# Editing a minibinder against a pentapeptide repeat protein

The target was a pentapeptide repeat protein from Protochlamydia, possibly a single domain of it, and the binder was an 89-residue minibinder.

Target sequence: MFNSQTSRLLEMNFFKCEKTFFSANFKNCLLQYCNFLDLNMKSSSFNGSKLKDSHFTNTTLKSADFSGVDLSGAIFHNCDLCNADFSSSTQCDIDPKSNKIEKAKFSFAEASGLLHAFDITIV

Starting binder: LRPENERKVRVFVEFARRVLSNPDLAPDEEREVDLGDGYRLIASPRMSTLIVKFPDGGEVDIKYGVNNPDSAIETMESITRQMLASDER

Predicted structure:
């Protein structure tokens, strides 16, 4: 059953074009199975949207707004996430060894997800 | 794409290029065009912004660098074309 207030951007492929866009804001979109490859998306916003099973690879996302976003199945590989905002996001499972996360915002619960990359047990 | 949807893309590109490439249109500026079937395109050259609104309430806006609206137009054309193709299935 579709949400009448949400546009589905399914299986879209965003890859390096001659000129990458400067900043993109996705509102009321379901970005499912989308691929973002070799892009400059500095200061882009995904607040108000969902990122199900979408991949960001080699993409600059400095200062991007992921606040309140459900990141279920989302993968970030070799991305620059410096100063990005993940506050109030869910399912945040970002590998700090393969992504730049300096000054990125996480709540305490979201920050604990970063520890998955270190194969430790938290009790 | 079906001919009606190819027409939407052509209207999109022509409108966006006309508005974003000509900042002197501000007094009689055509800033919004209805593409039909719930698709709307908004171009704001003063704000360096291109917006597409989808029938289901979603929207994407792209802020582009000064003197480089072509990248934003190309990206939004690609998004719109992919969305229209999905709707035809």
């Amino acid at each position: 059953m579709f949400n009448s207030q949400t546009s589905r951007l399914l299986e879209m492929n965003f890859f390096k074009c001659e000129k990458t866009f400067f900043s993109a804001n996705f509102k009321n979109c379901l970005l499912q199975y989308c691929n973002f490859l070799d892009l400059n998306m500095k200061s882009s916003s995904f607040n108000g949207s969902k990122l199900k099973d979408s991949h960001f690879t080699n993409t600059t996302l400095k200062s991007a707004d992921f606040s309140g976003v459900d990141l279920s199945g989302a993968i970030f590989h070799n991305c620059d996430l410096c100063n990005a905002d993940f506050s109030s996001s869910t399912q945040c499972d970002i590998d700090p060894k393969s992504n730049k996360i300096e000054k990125a915002k996480f709540s305490f619960a979201e920050a604990s997800g970063l520890l998955h990359a270190f194969d430790i047990t938290i009790v | 794409l079906r001919p009606e949807n190819e027409r939407k893309v052509r209207v999109f590109v022509e409108f966006a290029r006309r508005v974003l490439s000509n900042p002197d249109l501000a007094p009689d500026e055509e800033r919004e065009v209805d593409l039909g079937d719930g698709y709307r395109l908004i171009a704001s050259p003063r704000m360096s912004t291109l917006i597409v609104k989808f029938p289901d309430g979603g929207e994407v806006d792209i802020k582009y660098g000064v003197n480089n609206p072509d990248s934003a137009i190309e990206t939004m054309e690609s998004i719109t074309r992919q969305m229209l193709a999905s709707d035809e299935r």

Every structure and outcome here was computed, and no affinity was measured.

In the starting model, the binder's fourth strand lay alongside a target strand, with E59, D61 and K63 pairing backbone to backbone with target K27, N25 and S23. E59 also formed a salt bridge with target K27, while V60 and I62 rested on target F26 and A24. The binder's second helix laid I79, Q82 and M83 over target F14, M12, R8 and L9, and binder F54, D56 and G58 gathered around target S7.

Each round applied one or two swaps to the incumbent, the best design so far, and was judged against it.

## Round 1: K63S and Y64H

With K63S and Y64H in place, predicted binding rose. Both lay in the fourth strand. Serine kept lysine's backbone pairing with target S23, and histidine settled against target F22, where tyrosine had made no lasting contact. The smaller ring may have fitted better, although the credit could not be divided. Both swaps entered the incumbent.

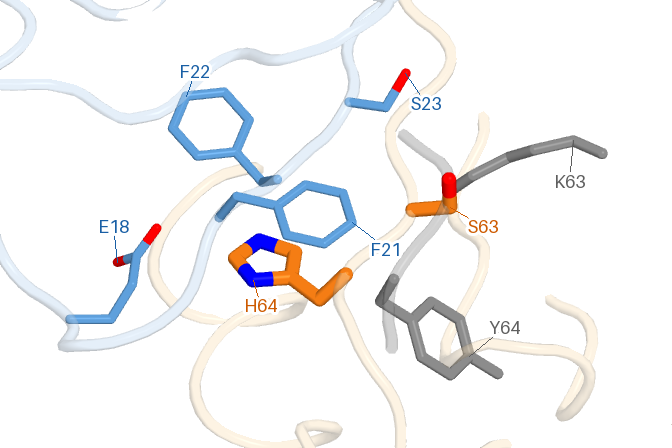
K63S and Y64H near target E18, F21, F22 and S23, with old side chains in gray, new ones in orange and target residues in blue. In every panel, a dashed line is a polar contact in that particular model; some don't hold up in repeat predictions, and the text doesn't count them.

## Round 2: S63G and H64F

When S63G and H64F were made, predicted recognition of the target deteriorated. Glycine still paired with target S23, but phenylalanine lost histidine's contact with target F22, and binder Q82 lost a hydrogen bond to the backbone of target N13. Glycine's flexibility may also have loosened the strand. The incumbent stayed.

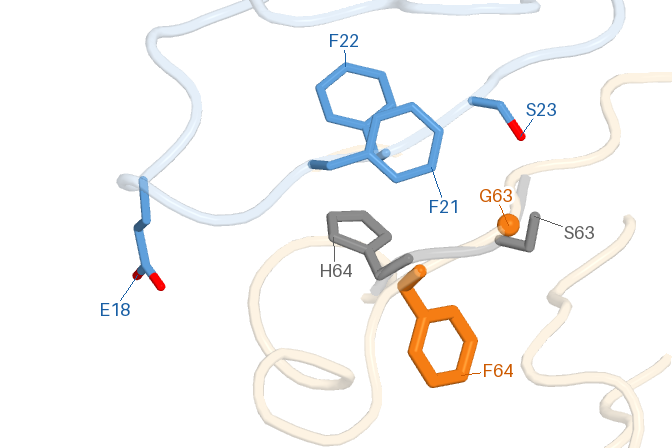
S63G and H64F beside target E18, F21, F22 and S23.

## Round 3: E59K and S63N

E59K with S63N probably impaired binding severely, according to the prediction. Both positions kept their backbone pairing, but the salt bridge to target K27 disappeared. Setting one lysine against another plausibly added repulsion, though the asparagine may have contributed too. Neither swap was kept.

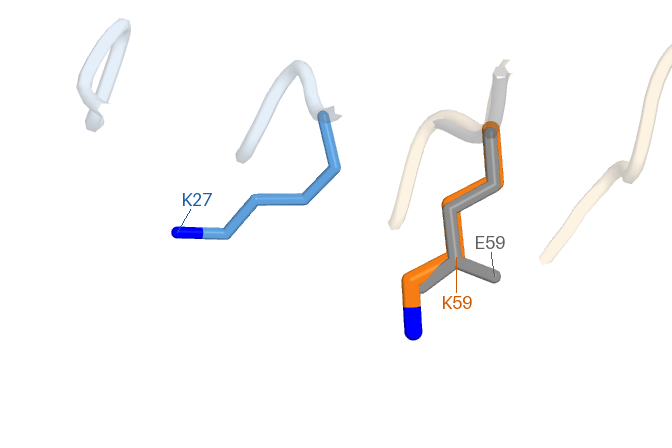
E59K beside target K27.

## Round 4: F54Q and S86W

With F54Q and S86W in place, predicted binding fell sharply. In the third strand, F54 had rested on target S7, whereas glutamine only grazed target R8 and C29. In the second helix, tryptophan pressed on target R8 and L10, where serine had just brushed L10. Binder D56 lost its backbone pairing with target T6, and binder T75 left target F22. The added bulk may have shifted the binder, or the missing ring may have left a gap. The pair was discarded.

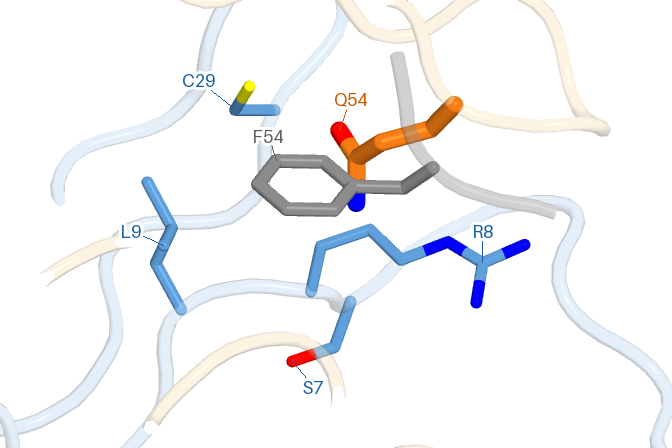
F54Q with target S7, R8, L9 and C29.

## Round 5: D56V and Q82K

Once D56V and Q82K were made, modelled recognition deteriorated greatly. Valine still touched target S7 but lost aspartate's backbone pairing with target T6. Lysine stayed on target M12 without glutamine's hydrogen bond to the backbone of target N13. The backbone bond to target S7 moved from binder G58 to G57, and binder H64 left target F22. Both original polar residues may have helped seat the binder, and both were retained.

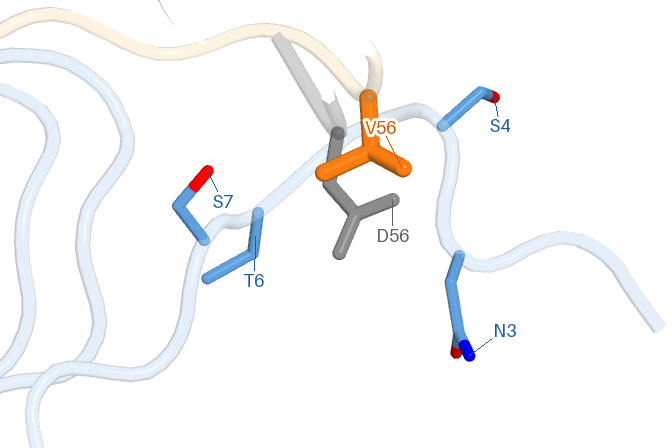
D56V near target N3, S4, T6 and S7.

## Round 6: H64F and S71T

H64F with S71T was predicted to impair binding badly. Phenylalanine again failed to hold target F22. In the second helix, serine had rested on target E18, while the branched threonine only skimmed target T20. Binder F54, D56 and G58 also lost contacts with target T6 and S7, suggesting a disturbance across the interface. The incumbent stood.

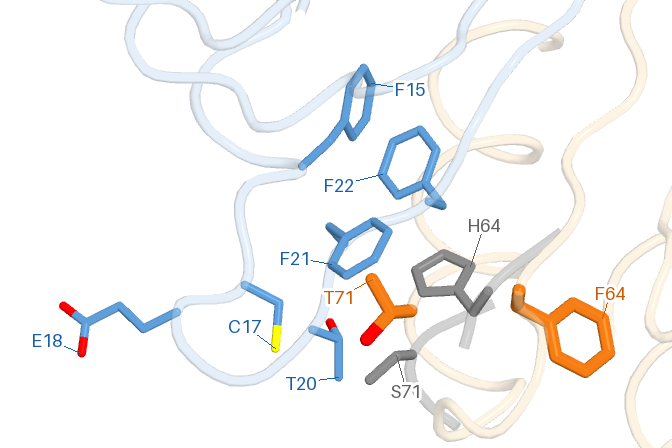
H64F and S71T among target F15, C17, E18, T20, F21 and F22.

## Round 7: E59D and S86V

With E59D and S86V in place, computed binding fell. Aspartate preserved the charge and backbone pairing, yet lost both the packing and the salt bridge with target K27, perhaps because it is shorter. Valine, like serine, only brushed target L10, but could not be cleared of a share in the loss. Neither was adopted.

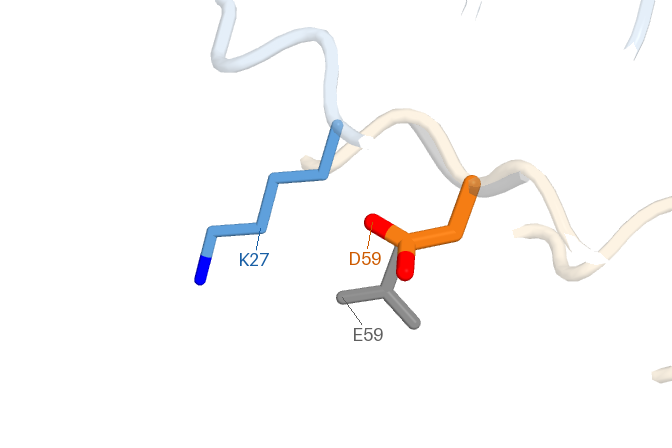
E59D next to target K27.

## Round 8: I62T and M83H

When I62T and M83H were made, predicted recognition deteriorated. Threonine kept isoleucine's contact with target A24. Histidine reached only target L9, where methionine had also covered R8. Both swaps made greasy side chains more polar, a likely cost that a new hydrogen bond from binder D56 to target S7 did not offset. The incumbent was unchanged.

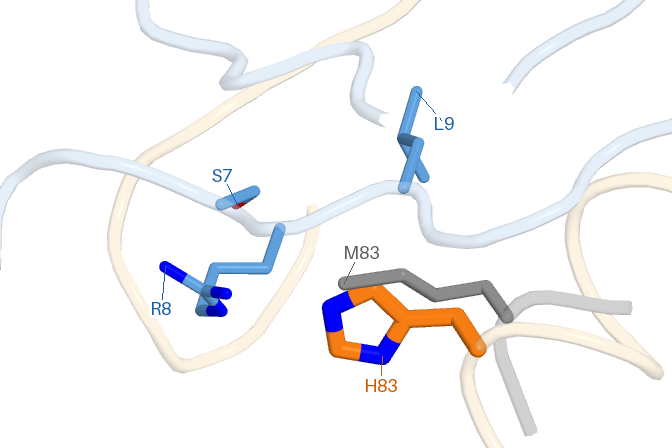
M83H against target S7, R8 and L9.

## Round 9: V52R

V52R probably improved binding, as modelled. Valine in the third strand had no stable target contact, but the long arginine hydrogen-bonded to the backbone of target S4. Binder F54 and D56 now packed on target T6, and binder P55 on target Q5. In exchange, D56 gave up its backbone pairing with target T6, E59 its packing on target K27, and T75 its contact with target F22. This lone swap seemed to reseat the target's N-terminal segment, and it joined the incumbent.

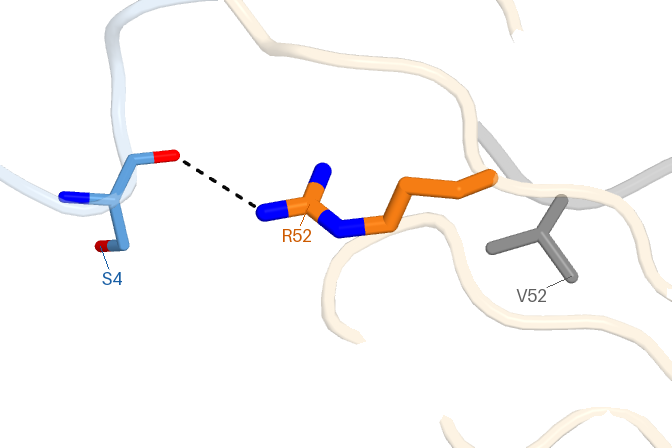
V52R with target S4.

## Round 10: D87F and R89Y

With D87F and R89Y in place, predicted binding fell. At the end of the second helix, D87 had packed and paired with target S4, while phenylalanine lay on target R8 and L9 instead. The terminal R89 had touched target L10 and formed a salt bridge with target E11, and tyrosine did neither. Binder D56 and G58 also lost contacts with target S7. Aromatic bulk appeared a poor substitute for these polar interactions, and the pair was dropped.

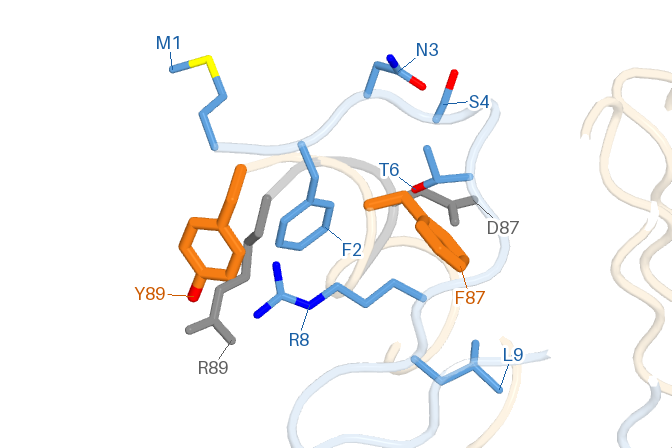
D87F and R89Y with target M1, F2, N3, S4, T6, R8 and L9.

## Round 11: V66E and I79M

After V66E and I79M, predicted recognition continued essentially unaltered. Glutamate reached from a loop to target K19, where valine had made no lasting contact. Methionine kept target F14 but lost isoleucine's contact with F22, while binder D61 gained side-chain contacts with target N25. Gains and losses may have cancelled, and the incumbent remained.

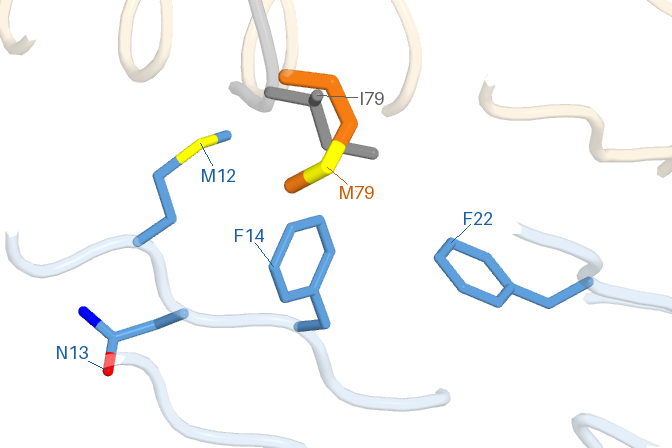
I79M near target M12, N13, F14 and F22.

## Round 12: E59Q

E59Q probably made no real difference to computed binding. In this incumbent, E59 held target K27 only through the backbone, and glutamine did the same. A negative charge therefore seemed dispensable by this stage. The swap was not carried forward.

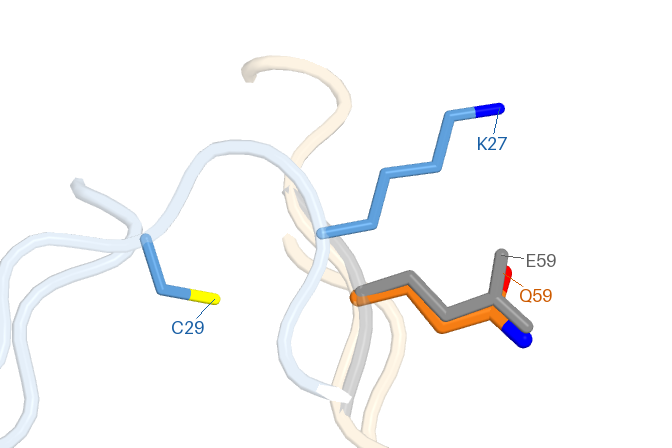
E59Q beside target K27 and C29.

## Round 13: F12M and T80V

With F12M and T80V in place, predicted binding rose. Neither binder position, in the first and second helices respectively, touched the target consistently before or after. Binder R52 and D87 even lost contacts with target S4. The contacts did not explain the gain, though altered packing within the binder was one possibility. Both swaps entered the incumbent.

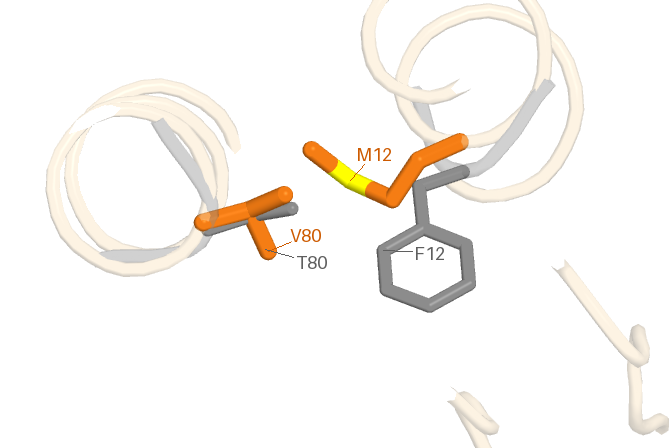
Binder swaps F12M and T80V, with no target residue near enough to draw.

## Round 14: R18A

When R18A was made, modelled recognition continued much as before. This position in the binder's first helix had no stable target contact as arginine or alanine, consistent with its charge mattering little to the interface. The incumbent stayed.

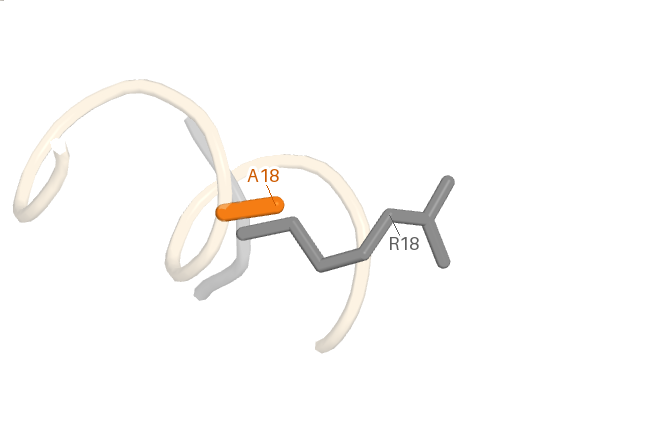
Binder swap R18A, with no target residue within drawing range.

## Round 15: S48L and A85E

S48L with A85E was predicted to make little difference to binding. Neither position, in the third strand and second helix, engaged the target before or after. Binder R52 and D87 regained target S4, while binder H64 and I79 left target F22, in an apparently even exchange. Neither swap was kept.

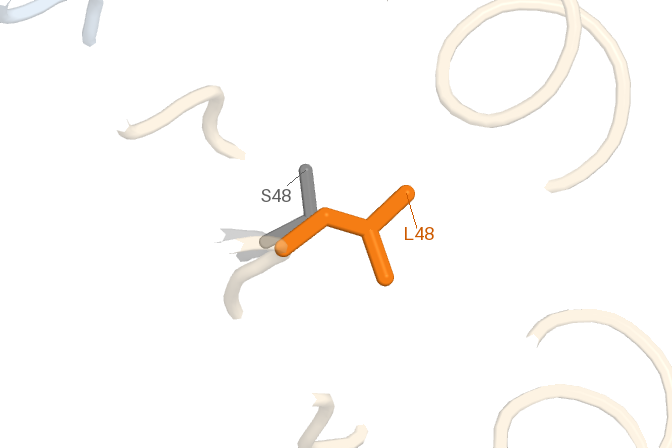
Binder swap S48L, with no target residue close enough to show.

## Round 16: G58P and E59R

With G58P and E59R in place, computed binding fell. Proline packed on target S7 and N28 but lost glycine's backbone hydrogen bond to S7, as might be expected of a rigid residue with no amide hydrogen. Binder D56 also lost its hydrogen bond to target S7. Arginine kept the backbone pairing with target K27 but brought a like charge close to it. Either swap could have been responsible, and both were discarded.

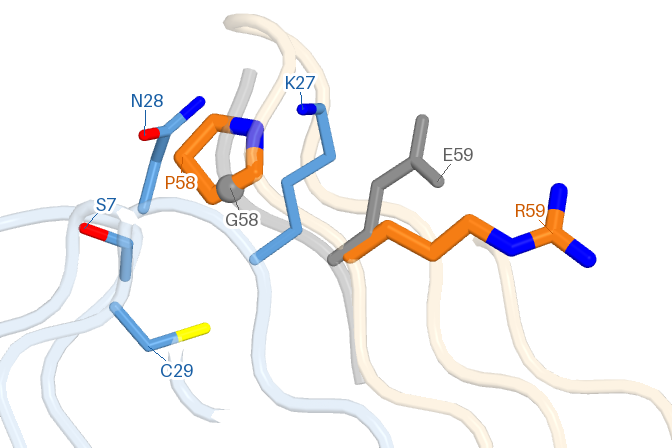
G58P and E59R with target S7, K27, N28 and C29.

## Round 17: V60A and D61H

Once V60A and D61H were made, predicted recognition continued about the same. Alanine still touched target F26, and histidine kept the backbone pairing with target N25. New contacts from binder F54, S71 and T75 to target C29, E18 and C17, respectively, may have offset the smaller side chain at 60. The incumbent stood.

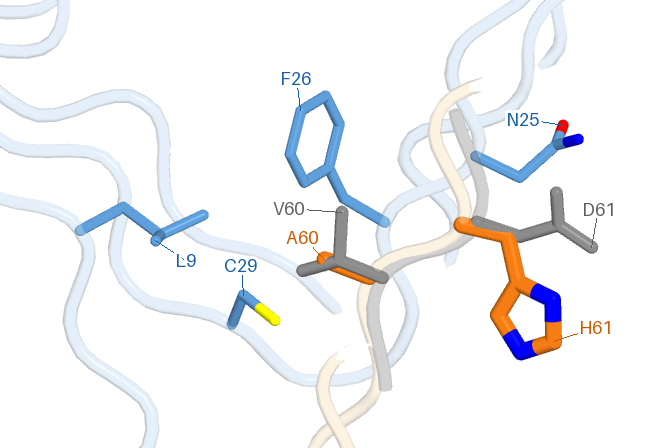
V60A and D61H near target L9, N25, F26 and C29.

## Round 18: R2Y and D61S

R2Y with D61S probably left predicted binding about level. Binder position 2, in a loop, made no lasting target contact with either side chain. Serine preserved the pairing with target N25, again suggesting that position 61 worked mainly through its backbone. Neither swap was adopted.

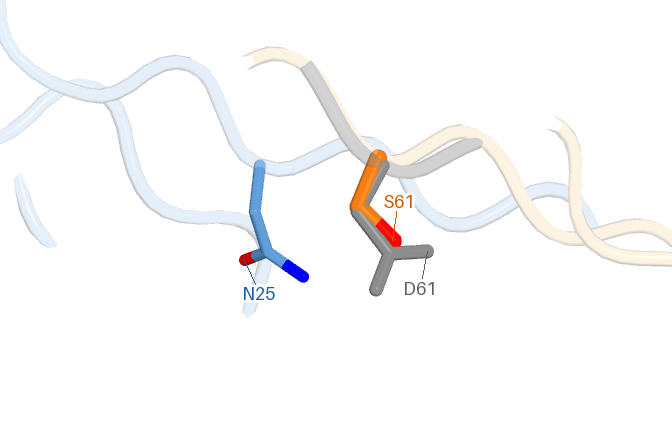
D61S beside target N25.

## What this target wanted from a binder

The best design was the incumbent from round 13, carrying F12M, V52R, K63S, Y64H and T80V. Its interface was modelled with confidence, and its predicted binding was far better than the starting design's.

Final binder: LRPENERKVRVMVEFARRVLSNPDLAPDEEREVDLGDGYRLIASPRMSTLIRKFPDGGEVDISHGVNNPDSAIETMESIVRQMLASDER

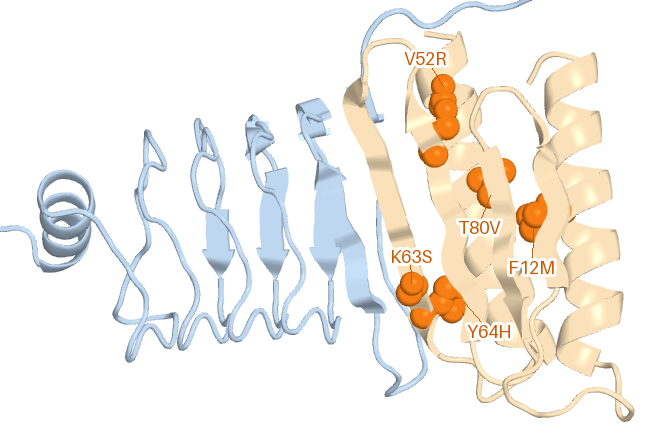
The final complex, with the target in pale blue, the binder in pale orange and side chains that differ from the start as orange spheres.

The predictions favored a binder strand whose positions 59, 61, 63 and 65 paired with the backbone of target K27, N25, S23 and F21. Position 61 tolerated histidine or serine, and 59 accepted glutamine as well as glutamate. Serine at 63 with histidine at 64 was the best combination tried, with the histidine resting on target F22.

They also favored nonpolar side chains at binder 60, 62, 79 and 83, over target F26, F22, F14 and M12. Around target T6 and S7, the preferred arrangement was an aromatic F54, a polar D56 and a glycine at 58. Polar residues suited the margins, with S71 on target E18, Q82 bonding to the backbone of target N13, S86 to that of target R8 and L10, and R89 pairing with target E11. Arginine at 52 improved the prediction on its own, although its bond to target S4 did not persist, and the benefit of F12M with T80V remained unexplained.

The predictions disfavored designs with a positive charge or the shorter aspartate at 59, proline at 58, phenylalanine at 64, polar replacements at 54, 62 and 83, or large aromatics at 86, 87 and 89. Each of these was tried alongside another swap, so the warnings apply most firmly to the pairs tested.